Interviewer: The target is a DUF4440 domain-containing protein from Gordonia: MSSDIEVDRELATLEPIFHRLPPRADRRAIGALLEPDFFEVGASGVVYTRHVVLDVVEQRYRDGQDPNDAAWTITDFHSIALATDAYLVTYRLRFQERLSRRCTLWRRRDSAWKALYHQGTACDPADATPS

The starting design is a 77-residue minibinder: MEIKVYYQKALKNTVIEFDYDDKFYMIFMDIFDGGVLGALIFDDKGDFRPYYFDEDEDDDDMKKVYKIAKDAFKKYQ

Predicted starting complex, target first:
């Protein structure tokens, strides 16, 4: 069993997939990190199913990502063990000028992580950009 | 200096972790050609941000961090 610090470090390497796609990965690699019934709620309250998320991921890989759009910072990153192989991650995200709070439910099976749920909540209601 | 190197299966990265100048770094490298894909930089509170290396814009500390990662990757094989 990993220590809490080791779990936090592992999840820190994966959590950015929700904000900036890793270079040289693809739809299949991202899909391998999502449970079959994964879904997320964007900062606007819109629900995105796994299929929709992966369609967007595929399009973003096809179009390419601007390296300068990677100006984000994560603070207050914390994981909470809900069960032996289930963790809740919470943190604050600054993406450029937009501030939000995030949570992700991660499950671990055979040392492989899969996200079950992701939610963003905008810290400034006037922010018109969901994330 | 203790340098930890491991394979991240899901994203097919080699991850290289080390402390440098009171910050903790995770460097992500392509397992096939050893190209540096990016980094996470952690401060003493554990807050973190990405960093993307650029030969023309990197300061001296980032150039040293880059070199440490490349050297460790070469030895890891």
């Amino acid at each position: 069993m990993s220590s809490d610090i080791e779990v936090d470090r592992e999840l820190a390497t994966l959590e950015p997939i929700f904000h900036r796609l890793p270079p040289r990965a693809d739809r299949r690699a991202i899909g391998a990190l999502l449970e079959p019934d994964f879904f997320e709620v964007g900062a606007s309250g819109v629900v995105y199913t796994r299929h929709v998320v992966l369609d967007v991921v595929e399009q973003r890989y096809r179009d390419g990502q601007d390296p300068n759009d990677a100006a984000w910072t994560i603070t207050d990153f914390h994981s909470i063990a809900l069960a032996t192989d289930a963790y809740l991650v919470t943190y604050r995200l600054r993406f450029q000028e937009r501030l939000s709070r995030r949570c992700t439910l991660w499950r671990r099976r055979d040392s492989a992580w899969k996200a079950l749920y992701h939610q963003g909540t905008a810290c400034d209601p006037a922010d018109a950009t969901p994330s | 200096m203790e340098i930890k190197v491991y394979y991240q299966k899901a994203l097919k990265n080699t991850v290289i972790e080390f402390d440098y100048d009171d910050k903790f770094y995770m460097i992500f490298m392509d397992i096939f050609d050893g190209g540096v894909l990016g980094a996470l930089i952690f401060d003493d509170k554990g807050d973190f941000r990405p960093y993307y290396f650029d030969e023309d814009e990197d300061d001296d500390d980032m150039k040293k961090v880059y070199k440490i990662a490349k050297d460790a990757f070469k030895k890891y094989q």

How does it sit?

Designer: Its strands lie across a target helix bearing R9, A12 and T13. Binder F48 pairs its backbone with target I74 and nestles among A12, W72, I74 and F77. The binder's loop residues A10 and L11 meet target L33, and its D30 forms a salt bridge with target R24. These structures and all outcomes are computed, without experimental confirmation.

Interviewer: How does the substitution D47N look for binding?

Designer: Promising: predicted binding improves. On the binder's fifth strand, aspartate hydrogen-bonds to the backbone of target D76 but sits near its negative charge. Asparagine loses that bond and still touches target T75, so relief of repulsion probably outweighs the loss. This becomes the reference, the best design so far, on which we build.

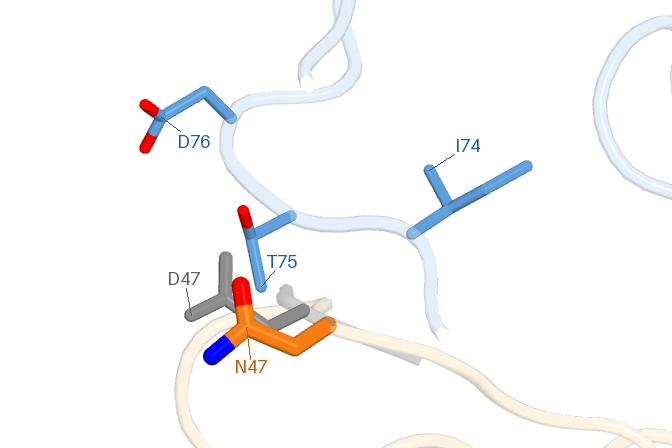
D47N beside target I74, T75 and D76, with the old side chain gray, the new orange and target residues blue. Here and below, any dashes link polar atoms that lie close in one sampled model; some don't hold up in repeat predictions, and the text doesn't count them.

Interviewer: Is Q8L likely to harm binding?

Designer: Yes, it is predicted to. This first-strand glutamine hydrogen-bonds to target T13, whereas leucine only grazes it. The polar bond seems worth keeping, and Q8 stays.

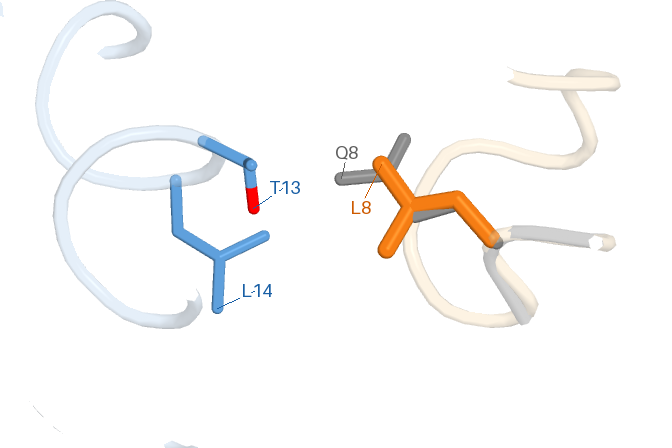
Q8L beside target T13 and L14.

Interviewer: With F42Y, would the binder hold on more firmly?

Designer: No, far less firmly, by prediction. Phenylalanine on the fourth strand rests against target A12, while tyrosine only brushes R9 and A12. Its added hydroxyl may be hard to accommodate.

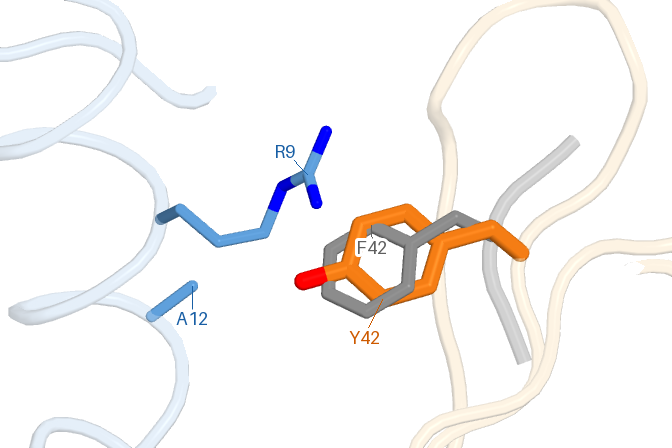
F42Y beside target R9 and A12.

Interviewer: How does F24H look?

Designer: Poor; modelled binding deteriorates. This third-strand phenylalanine lies against target R9, which histidine scarcely reaches. Salt bridges appear elsewhere, but apparently cannot offset the lost packing.

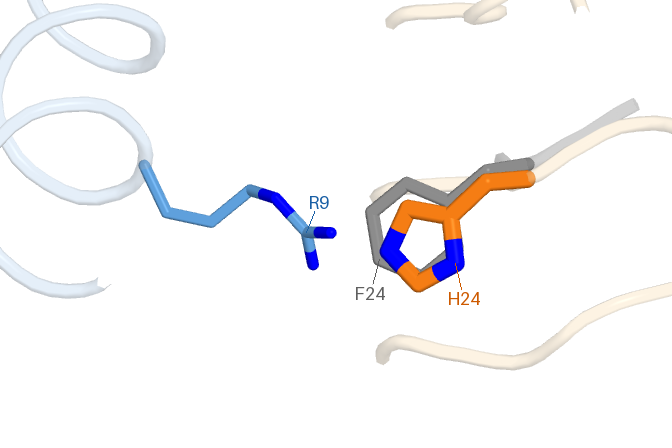
F24H beside target R9.

Interviewer: Are F42Y, R49N and P50N together likely to be harmful?

Designer: Yes, the predicted harm is large. On the fifth strand, N49 keeps arginine's contact with target T73. Binder N50 gains a backbone hydrogen bond to target W72 but loses proline's contacts with P22 and A70. Binder Y42 again sits loosely, and since it is so costly alone, the asparagines cannot be judged.

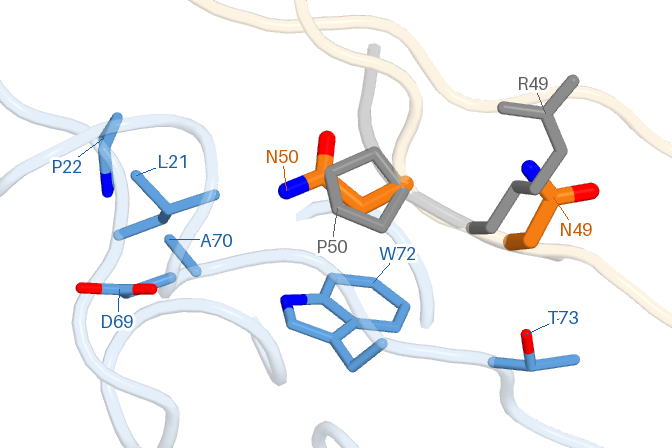
P50N and R49N near target P22, A70, W72 and T73.

Interviewer: Would L40I give a firmer hold?

Designer: No, a much weaker one is expected. The fourth-strand leucine reaches target P22 and W72; isoleucine merely skims A12, T13 and P16. Both are hydrophobic and equal in size, so branching next to the backbone probably gives the less suitable shape.

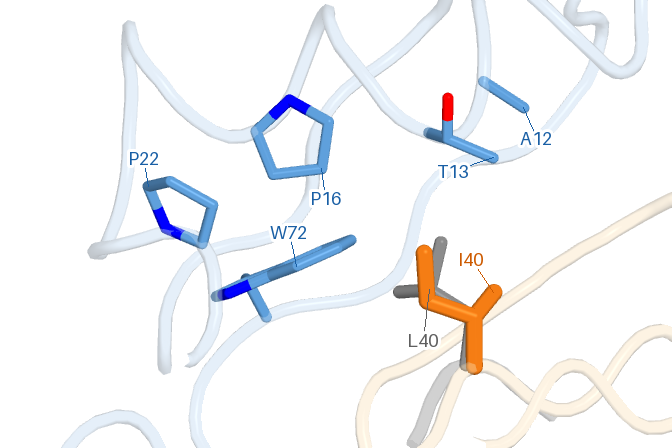
L40I among target A12, T13, P16, P22 and W72.

Interviewer: How does a step combining Y6F, F24H and M26S look?

Designer: Promising: computed binding improves. On the first strand, F6 meets target T13, where tyrosine has no steady contact. On the third, S26 gives up methionine's packing against target R9 and T13, while binder H24 maintains contact with that arginine. Binder Q8 also gains a bond to the backbone of target T13. Trimming methionine may let the helix settle differently, but no substitution can take sole credit. All three enter the reference, including F24H, which is unfavorable alone.

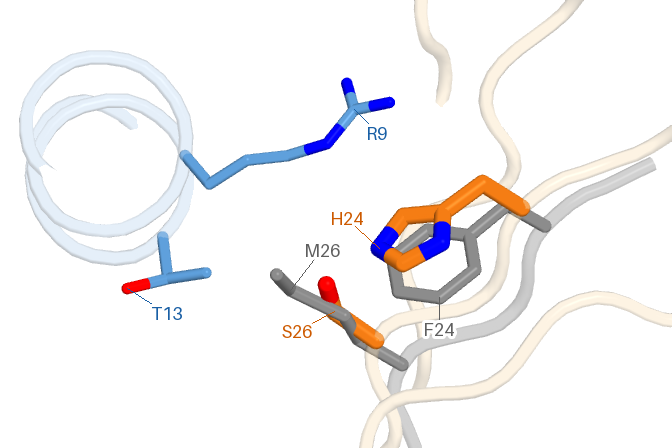
M26S and F24H beside target R9 and T13.

Interviewer: Are E17K and Y52F likely to hurt?

Designer: Yes, predicted binding falls. Binder position 17, on the second strand, hardly engages the target with either charge. In a binder loop, F52 retains target L21, D69 and A70 but loses P23. That loss or the charge reversal could be responsible, and neither substitution is kept.

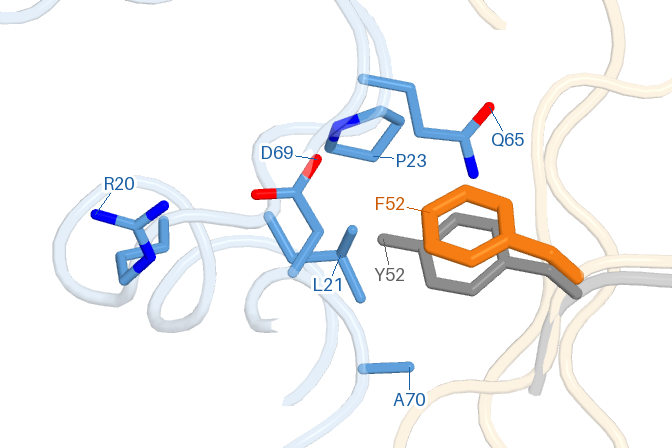
Y52F near target L21, P23, D69 and A70.

Interviewer: Would the binder grip more firmly with F48E?

Designer: No, the prediction is far worse, and the binder cannot be placed reliably, so there are no new contacts to interpret. Phenylalanine occupies the hydrophobic patch of target A12, W72, I74 and F77, where burying a charge would presumably be costly.

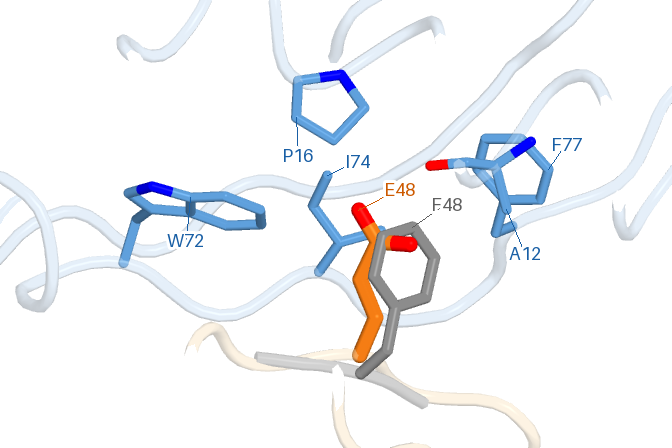
F48E laid onto the earlier design's pose, among target A12, W72, I74 and F77.

Interviewer: How does F48H look?

Designer: Poor; predicted binding weakens, though less than with glutamate. Histidine preserves the backbone bond and the contacts with target W72, I74 and F77, but loses A12. A smaller, more polar ring seems only a partial replacement.

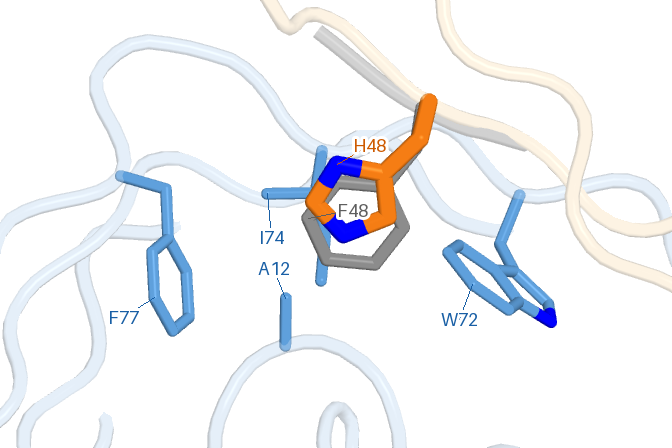
F48H among target A12, W72, I74 and F77.

Interviewer: Are G35E and G38E likely to be harmful?

Designer: No, they are predicted to help. Neither glycine has a steady target contact. Now loop residue E35 forms a salt bridge with target R24, as does binder D33. On the fourth strand, E38 bridges to target R20 and touches P23. The acids appear to complement this basic loop of the target, and both join the reference, their separate shares unknown.

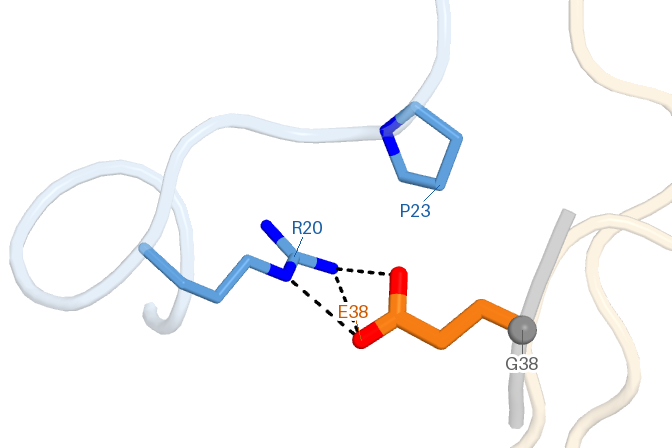
G38E beside target R20 and P23.

Interviewer: Would L11E with F42Y tighten the hold?

Designer: No, the modelled hold is far weaker. The loop leucine touches target A29 and L33, while glutamate keeps only L33 and brings charge to a nonpolar surface. Binder Y42 does contact target R9 and A12 here, but its earlier cost means glutamate cannot take all the blame.

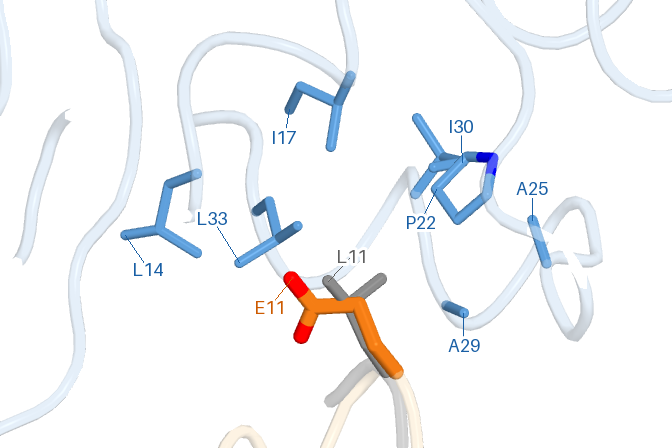
L11E near target A29, I30 and L33.

Interviewer: How do A10Y and S26Y look?

Designer: Very poor; predicted binding drops sharply. In the binder's loop, Y10 adds target A32 and A112 to alanine's contact with L33. Binder Y26 lies against target R9 and T13, where serine makes little contact, and binder H24 loses that arginine. Crowding is possible, but the contacts don't clearly explain so large a drop.

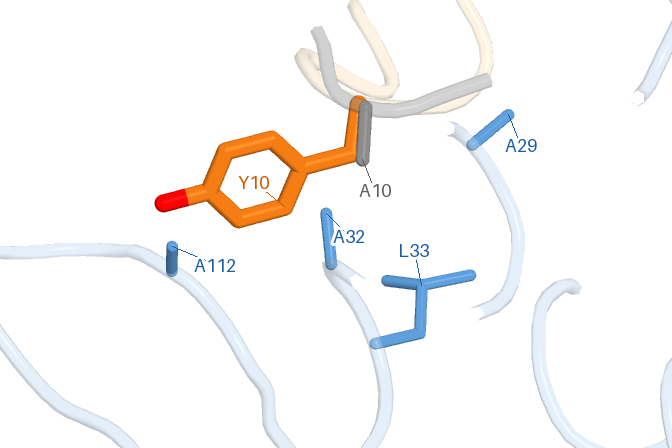
A10Y near target A29, A32, L33 and A112.

Interviewer: Is combining F28L, E38Q and F48L likely to do harm?

Designer: Yes, severe harm is predicted. On the third strand, L28 loosens contact with target T13. Binder Q38 loses the salt bridge to target R20 and the packing against P23. Binder L48 keeps its backbone bond but no longer reaches target W72 or F77. Any of these losses could contribute.

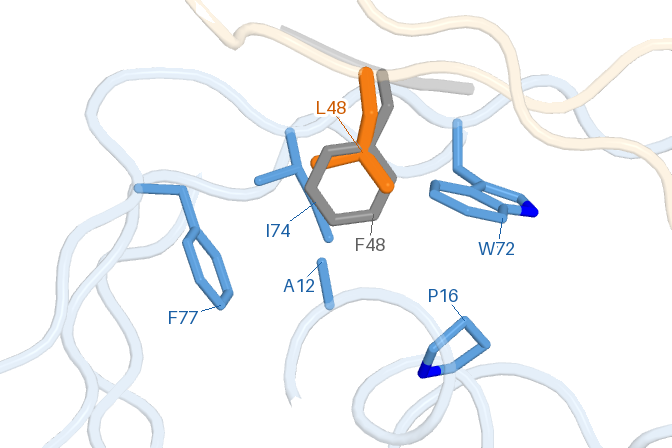
F48L among target A12, W72, I74 and F77.

Interviewer: Would V15K with F28I hold more firmly?

Designer: No, much less firmly in the prediction. On the second strand, K15 meets target T13, which valine only grazes, but binder I28 loses the ring's contact there. Binder Q8 also loses its hydrogen bond to that threonine, so the pair may upset the arrangement around it.

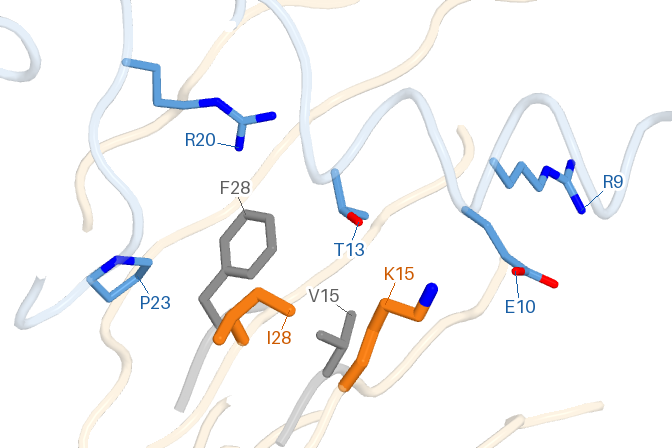
V15K and F28I with target R9, E10, T13, R20 and P23.

Interviewer: How does L11F look?

Designer: Very poor; computed binding deteriorates greatly. Phenylalanine keeps leucine's contacts with target A29 and L33 and adds I17, P22, A25 and I30. However, binder A10 loses target L33, binder D33 loses its salt bridge, and binder K12 approaches the like charge of target R28. The ring may shift the loop at its neighbors' expense, and leucine stays.

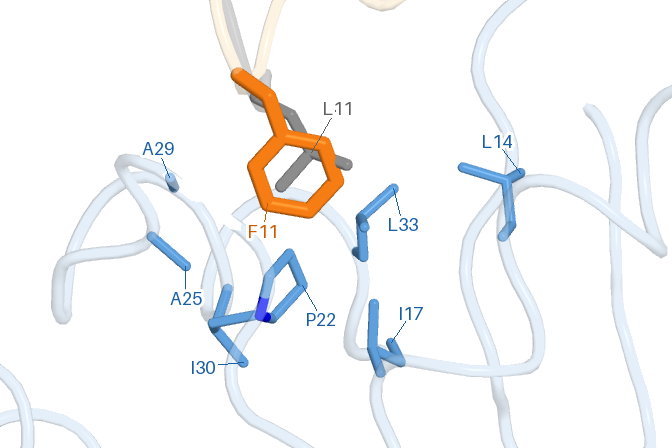
L11F among target I17, P22, A25, A29, I30 and L33.

Interviewer: Which design comes out best overall?

Designer: The one carrying Y6F, F24H, M26S, G35E, G38E and D47N. It is predicted to bind far better than the start, with a confidently modelled interface.

Its sequence is: MEIKVFYQKALKNTVIEFDYDDKHYSIFMDIFDGEVLEALIFDDKGNFRPYYFDEDEDDDDMKKVYKIAKDAFKKYQ

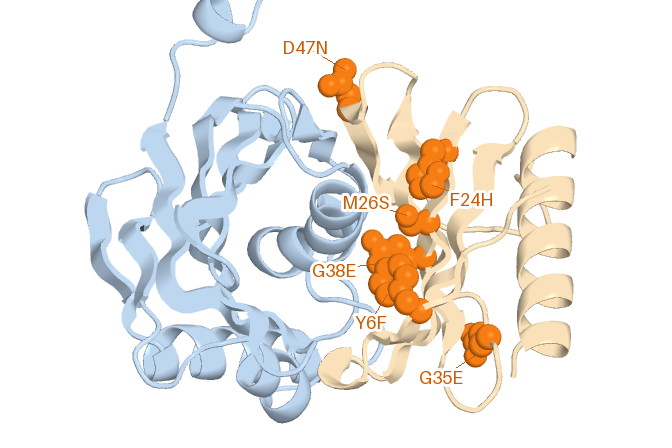
The whole final complex, with the target pale blue, the binder pale orange and side chains that differ from the start as orange spheres.

Interviewer: What does this target want from a binder?

Designer: The predictions favor closely fitted hydrophobic side chains: phenylalanine at binder position 48 against target A12, W72, I74 and F77, phenylalanine at 42 over target A12, and leucines at 40 and 11 against target W72 and L33 respectively. Along the target helix, they favor binder Q8 for its hydrogen bond, F6, H24 and S26 as a set, and probably F28, though it is never changed alone.

They also favor matching the local charge, with glutamates at binder positions 35 and 38 facing target R24 and R20, and neutral asparagine at 47 beside target D76. In the binder, they argue against polarity at 48, a hydroxyl at 42, branching next to the backbone at 40 and extra bulk at 11, even when that bulk touches more of the target.